# Nanobody design review: crAss001_48 related protein

The target is the crAss001_48 related protein of Streptococcus equi.

Target sequence: MMFKKRIKDGKNHAIITGGAGYKTEDNKMKPHQKRFVEEYRQLTQRLSKLDKMLKKYAQGTLGFEPDCPIRLLQEQRRVMSEYVDILEARAKFEGVDLE

Starting nanobody, numbered sequentially along the chain: EVQLVESGGGLVQAGGSLRLFCAASGFTLSDYLAAWLRQAPGKRREWVALILRSGSTIYADSVKDRFTISRDNAKNTVSLQMNSLKPEDTAIYFCARDARSISLLWGQGTQVTVSS

Predicted structure:
């Protein structure tokens, strides 16, 4: 397991490698990792737009009525949010910097 | 100020149970992915269980159906219930949360020893 130390908090910081191994500091982003980062970026952008629309709906400030039940869109938001959480967890295991 | 403190470790017979606790201070634990890791003597540190911000849980195959990670948001703690313990579960157990970039923060660990 490859560890990146941080001293500010008085704790050691480390990279999780998904139980199969560890990553080195010389990792370059492979094509599938670039696709992973782009998937994450697109998902977070779409989630942000959905979240904003749902907030306006709840406040009564949305300028149109959605074509599908609002409960279904709320469920879509929940699923997308969990997918974001999974991608962020995968990034830790795979050594992919999403920032 | 940011701290994770593990407790509840000890010596237990094979087939027994033990519950570990991790107290977080200086931050709201439910805002982060939290994990239990372990390191057996002479071995690499390995992940054991994750709890996502959503509350969804994920386990390493070696502990699935025997260990349960859970989070108590009111107490700002995460715990690990360990059942049907085996000698190969002997390790130092660490509580962790995600940190900036690809790093983690973890505590000092708590020793679990499973005797046959």
């Amino acid at each position: 397991m490859m560890f990146k130390k941080r001293i500010k908090d008085g704790k050691n910081h480390a990279i999780i490698t998904g139980g199969a191994g560890y990553k080195t500091e010389d990792n370059k982003m492979k094509p599938h990792q670039k696709r992973f980062v782009e998937e994450y970026r697109q998902l977070t952008q779409r989630l942000s737009k959905l979240d904003k629309m749902l907030k306006k709906y709840a406040q009564g400030t949305l300028g149109f009525e959605p074509d599908c039940p609002i409960r279904l869109l709320q469920e879509q938001r929940r699923v997308m949010s969990e997918y974001v959480d999974i991608l962020e967890a995968r990034a830790k295991f795979e050594g992919v910097d999403l920032e | 100020e940011v701290q994770l403190v593990e407790s509840g470790g000890g010596l237990v017979q094979a087939g027994g149970s033990l519950r570990l606790f991790c107290a977080a201070s200086g931050f709201t634990l439910s805002d982060y992915l939290a994990a239990w890791l372990r390191q057996a003597p002479g071995k690499r540190r390995e992940w054991v269980a994750l709890i996502l911000r959503s509350g969804s849980t994920i386990y390493a195959d070696s502990v699935k159906d025997r260990f349960t990670i859970s989070r108590d948001n009111a107490k700002n703690t995460v715990s690990l219930q360990m059942n049907s313990l085996k000698p190969e579960d002997t390790a130092i157990y660490f509580c962790a949360r995600d940190a900036r970039s690809i790093s983690l923060l973890w505590g000092q660990g708590t020793q679990v020893t499973v005797s046959s």

All structures here, and all verdicts on whether a change helps or harms binding, are computed rather than measured.

## Step 1: L52V, S54T, A99T

With L52V, S54T and A99T, predicted affinity falls below that of the starting design, which remains the running best. In the original CDR2, Leu52 rests against target Asp85 and the Ser54 backbone hydrogen-bonds to it, while the Ala99 backbone in CDR3 bonds to target Lys92. All the replacements branch close to the backbone and may crowd these contacts, but the variant has no reliable pose to confirm this.

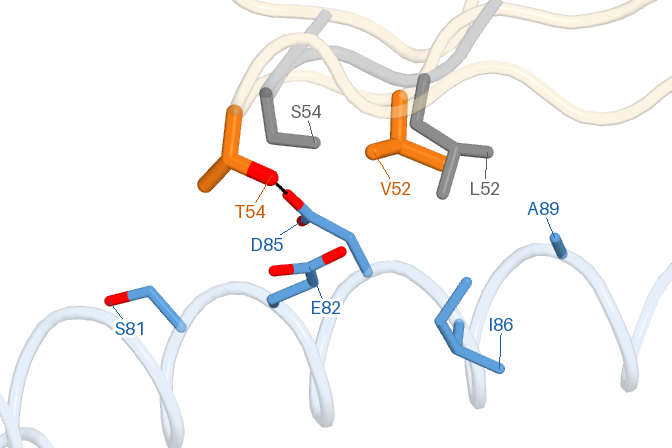
S54T and L52V near target Glu82, Asp85 and Ile86, with old side chains gray, new ones orange and target residues blue. Here and below, any dashes link polar atoms that lie close in one sampled model; the text counts only contacts that most of the models share.

## Step 2: L33Y, R53Y, S103F

The substitutions L33Y, R53Y and S103F make a poorer predicted binder. Leu33 in CDR1 originally touches target Ala89, Arg53 in CDR2 forms salt bridges with target Asp85 and Glu88, and the Ser103 backbone in CDR3 bonds to target Lys92. Where the new rings sit is uncertain, but tyrosine cannot supply arginine's positive charge.

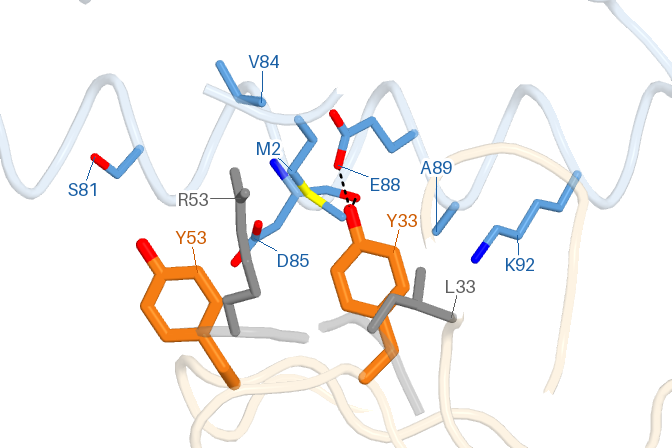
L33Y and R53Y beside target Asp85, Glu88 and Ala89.

## Step 3: S56N, R100Y, S103V

Carrying S56N, R100Y and S103V, the nanobody is predicted to bind worse. Ser56 in CDR2 had hydrogen-bonded to target Glu82, whereas Arg100 in CDR3 only grazed target Lys92 and Glu99. Valine might disturb the backbone bond from position 103 to target Lys92, though no dependable pose identifies the cause.

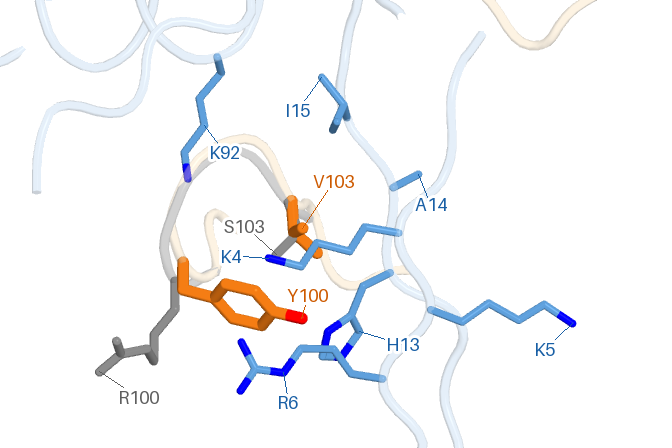
S103V and R100Y, overlaid on the earlier design's pose, with target His13, Ile15 and Lys92.

## Step 4: D98Y, R100L, S101M

After D98Y, R100L and S101M in CDR3, the design is less likely to bind, by the model. Binder Asp98 and Arg100 begin with only glancing contacts, but Ser101 hydrogen-bonds to target Asp97 and, through its backbone, to target Lys92. The variant cannot be placed with confidence; more hydrophobic side chains may be a poor match for this charged patch.

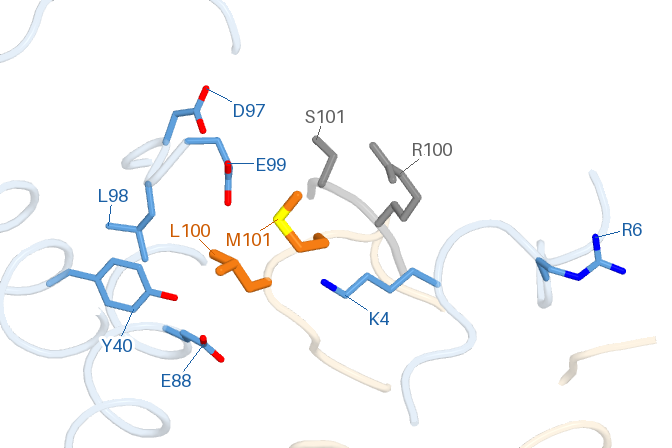
S101M and R100L near target Glu88, Asp97 and Glu99.

## Step 5: S56R, I102N, S103D

Predicted affinity falls with S56R, I102N and S103D. Ile102 in CDR3 normally lies against target Ile15, Gly95, Val96 and Asp97, a partly nonpolar surface that asparagine probably suits less well. The binder serines that bond to target Glu82 and Lys92 also change, and the new contacts are unresolved.

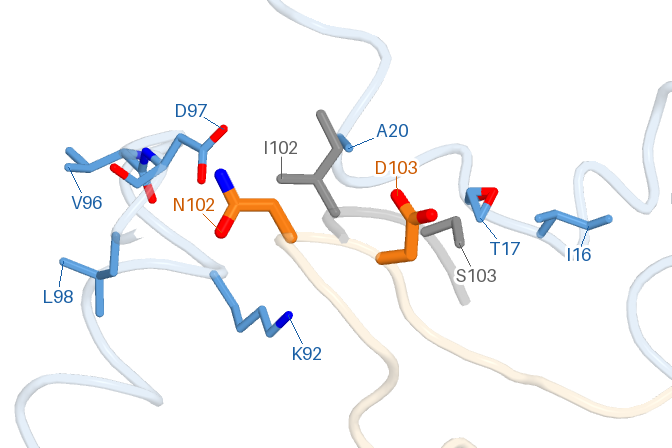
I102N and S103D with target Lys92, Val96 and Asp97.

## Step 6: R53N, S54H, S103V

Combining R53N, S54H and S103V gives a poorer predicted binder. No trustworthy pose shows whether binder positions 54 and 103 keep their backbone bonds. Asparagine is short and neutral, so losing the Arg53 salt bridges to target Asp85 and Glu88 is a plausible cost.

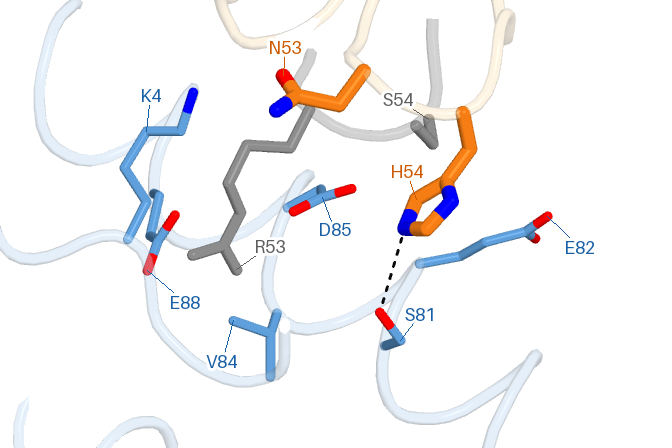
S54H and R53N beside target Glu82, Asp85 and Glu88.

## Step 7: R53L, A99I, L105T

The variant with R53L, A99I and L105T is predicted to bind worse. It again removes the charge of binder Arg53, adds bulk where Ala99 bonds to target Lys92, and shortens the CDR3 leucine that meets target His13. Any of these could matter, as the resulting pose is uncertain.

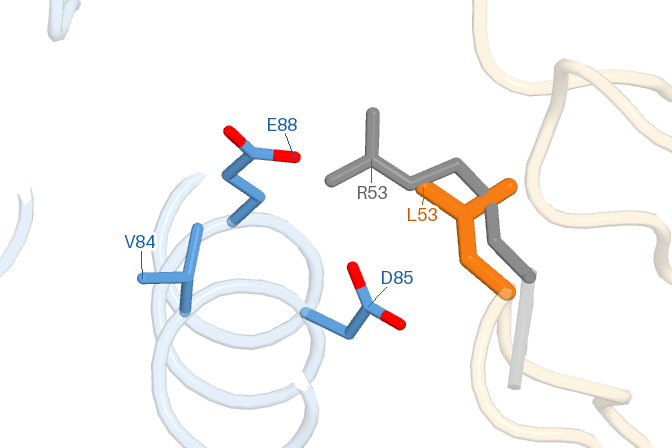
R53L, overlaid on the earlier design's pose, with target Val84, Asp85 and Glu88.

## Step 8: L33V, L104I, L105E

By the model, L33V, L104I and L105E leave the nanobody less likely to bind. The original leucines contact target Ala89, Ile16 and His13, respectively. Reshaping the first two and charging the third may loosen that packing, although no convincing complex emerges to show it.

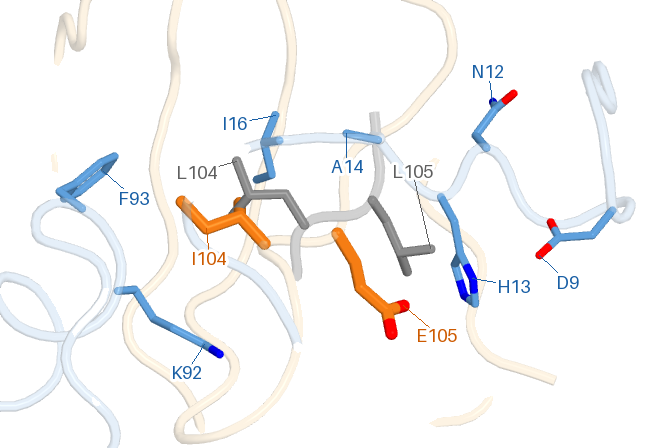
L104I and L105E near target Asn12, His13 and Ile16.

## Step 9: R53I, A99D, S103A

R53I, A99D and S103A together lower predicted affinity. The binder loses the arginine that pairs with target Asp85 and Glu88, and both other sites had backbone bonds to target Lys92. The new arrangement is unclear, but a more negative binder may be less suited to this acidic helix.

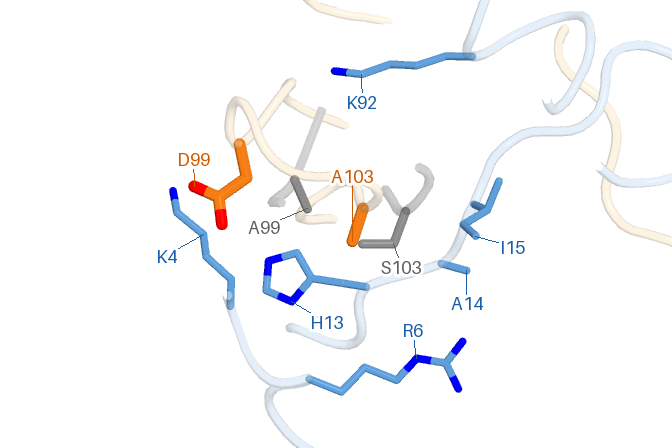
S103A and A99D with target His13, Ala14 and Lys92.

## Step 10: L50V, S103Y, L104I

A poorer predicted binder results from L50V, S103Y and L104I. Leu50 in CDR2 had leaned on target Phe93, and Leu104 on target Ile16. Without a credible pose, altered packing at those sites cannot be distinguished from crowding by the new tyrosine.

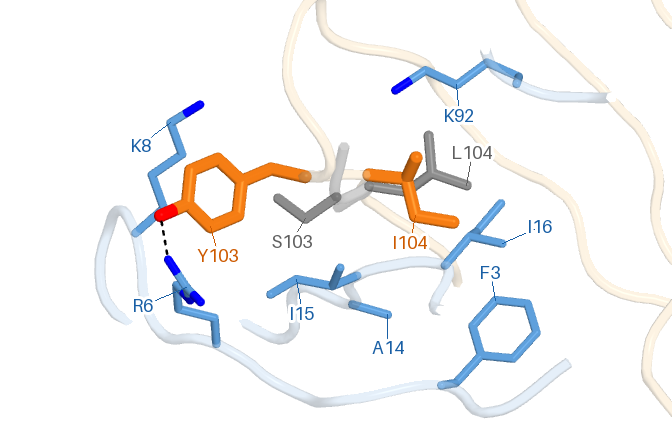
L104I and S103Y near target Phe3, Ile15 and Ile16.

## Step 11: L50V, A99M, L104Y

With L50V, A99M and L104Y, predicted affinity falls, so the starting design is still the running best. The side chain facing target Phe93 shrinks, while those near target Lys92 and Ile16 grow. CDR3 may not accommodate these shapes, but the placement is too doubtful to tell.

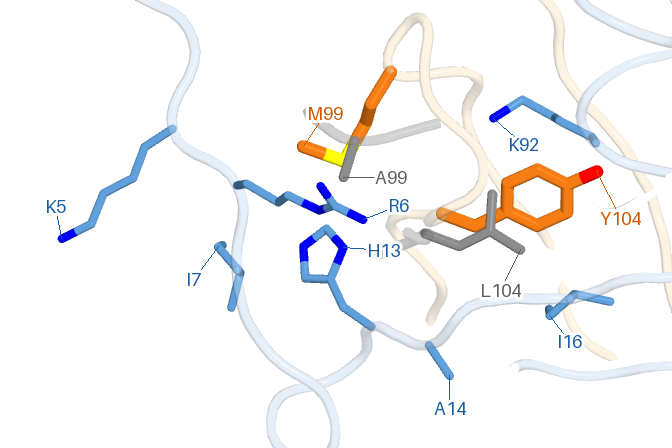
L104Y and A99M beside target Ala14, Ile16 and Lys92.

## Step 12: L33M, L50Q, L105F

With L33M, L50Q and L105F, predicted affinity rises sharply, and all three pass into the new running best. Where binder Leu33 met target Ala89, the longer, flexible Met33 also reaches Asp85 and Glu88. Gln50 gives up the packing on target Phe93 and only brushes Ala89, while Phe105 covers target Asn12 as well as His13.

The pose also shifts. Binder Leu52 gains contact with target Glu82, and the Arg53 and Arg100 backbones bond to target Asp85 and Glu88, respectively. In exchange, Ser101 loses its bond to target Asp97, Ile102 leaves target Gly95, and Ser103 loses its backbone bond to target Lys92. A closer fit along the helix may explain the gain, but no single substitution can be credited.

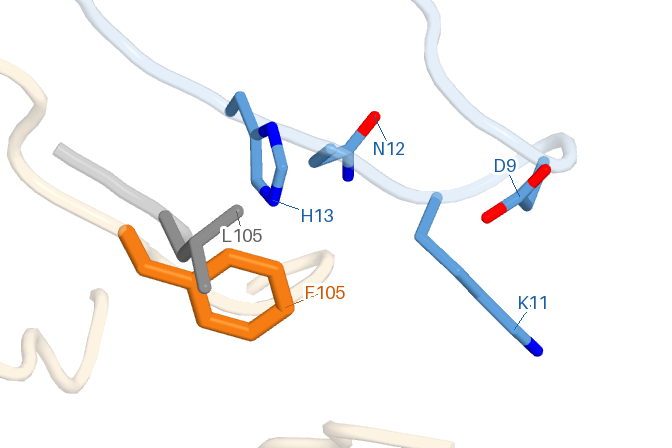
L105F with target Lys11, Asn12 and His13.

## Step 13: L52I, S54F, S56D

Adding L52I, S54F and S56D makes a far poorer predicted binder. In the running best, Leu52 sits against target Glu82 and Asp85, and Ser54 and Ser56 both hydrogen-bond to that glutamate. The variant has no reliable pose, but phenylalanine lacks serine's hydroxyl, and aspartate would probably repel target Glu82.

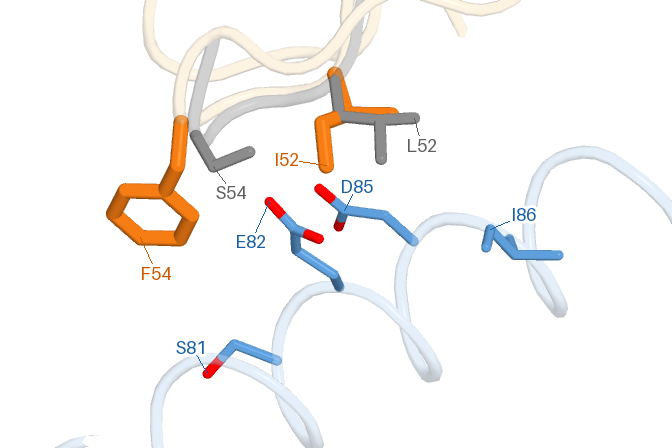
L52I and S54F, overlaid on the earlier design's pose, with target Glu82, Asp85 and Ile86.

## Step 14: M33R, R100N, S101K

The design bearing M33R, R100N and S101K is much less likely to bind, by the model. Beforehand, binder Met33 lies along the helix, Arg100 contacts target Glu88, Leu98 and Glu99, and the Ser101 backbone bonds to target Lys92 and Glu99. The new contacts cannot be established, but the result suggests that extra positive charge near acidic residues does not make up for lost fit.

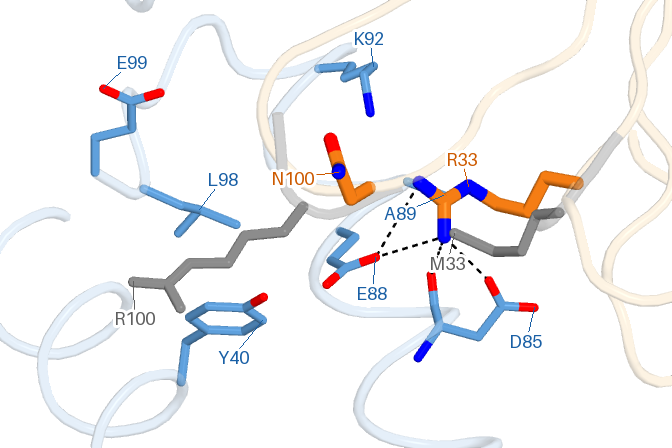
M33R and R100N near target Asp85, Glu88 and Glu99.

## Step 15: R100K, L104M, F105L

The design bearing R100K, L104M and F105L is predicted to bind better and becomes the running best. Lys100 keeps the backbone bond to target Glu88 and the packing on Glu88 and Glu99, though not Leu98. Met104 retains leucine's backbone pairing with target Ala14 and adds packing against Phe3, Ile16 and Lys92, perhaps because an unbranched chain fits among them more easily. Binder Asp98 also settles against target Lys92.

The restored Leu105 only skims target Lys11, Asn12 and His13, so the phenylalanine appears dispensable in this setting. The individual contributions are not separated.

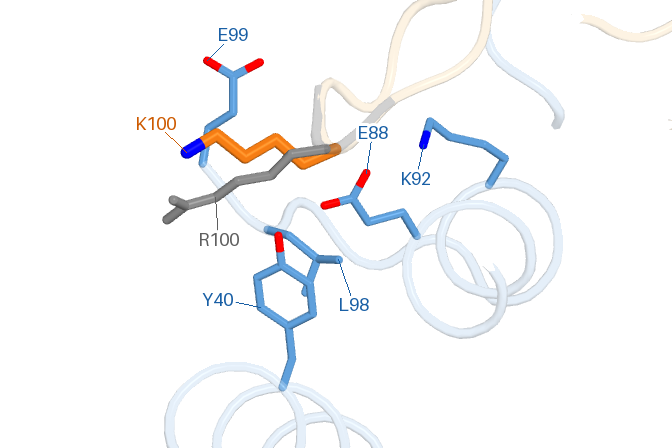
R100K beside target Glu88, Leu98 and Glu99.

## Step 16: M33Q, D98H, A99G

Predicted affinity falls steeply with M33Q, D98H and A99G, and none is kept. Gln33 touches target Asp85 and bonds to its backbone, but lacks methionine's packing on Glu88 and Ala89. His98 has only faint contact with target Ala89 and Lys92, whereas Asp98 formed a salt bridge with that lysine. Gly99 preserves its backbone bond, yet neighbouring Lys100 loses both its bond and its packing to target Glu88. Lost charge pairing, thinner packing and a more flexible loop may all contribute.

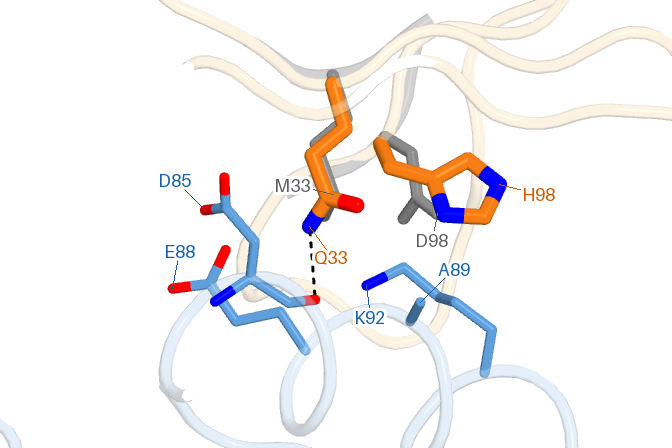
M33Q and D98H with target Asp85, Glu88, Ala89 and Lys92.

## The best design and what the predictions favor

The best design comes from step 15 and differs from the start by L33M, L50Q, R100K and L104M. It is predicted to bind far better than the start, with moderate confidence in the modelled interface.

Final sequence: EVQLVESGGGLVQAGGSLRLFCAASGFTLSDYMAAWLRQAPGKRREWVAQILRSGSTIYADSVKDRFTISRDNAKNTVSLQMNSLKPEDTAIYFCARDAKSISMLWGQGTQVTVSS

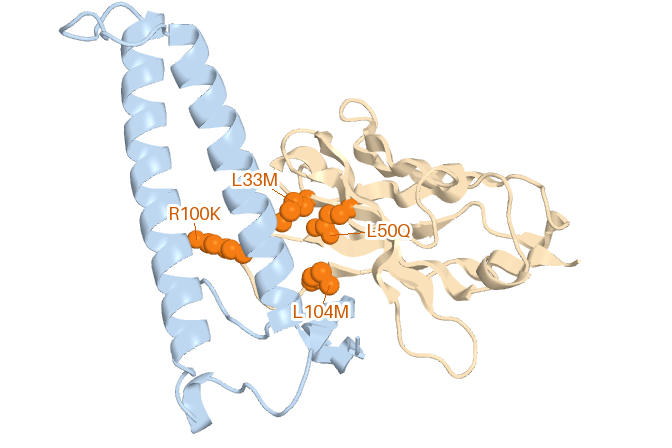
The final complex, with the target pale blue, the binder pale orange and side chains that differ from the start as orange spheres.

Along the target helix, the predictions favor precisely placed polar groups: small hydroxyls at binder positions 54 and 56 for target Glu82, arginine at 53 for target Asp85 and Glu88, and aspartate at 98 for target Lys92. Binder Met33 and Leu52 supply hydrophobic packing, and framework Trp47 covers target Phe93. Binder residues 99 to 101 offer backbone bonds to target Glu88, Lys92 and Glu99, with small side chains flanking a long basic one at 100.

At the target's strands, the favored design pairs the backbones of binder Met104 and Trp106 with target Ala14 and Asn12. The flexible, nonpolar Met104 joins framework Leu37 and Arg45 around target Phe3, while hydrophobic Ile102 lies on target loop residues Tyr22, Gly95 and Asp97. Binder positions 50 and 105 carry little of the final interface.

The predictions argue against removing the charge at binder position 53 or 98, replacing the serines facing target Glu82, enlarging positions 99, 101 or 103, or making 33 or 102 polar. Every substitution is tested in a group, so these preferences for individual positions remain inferences.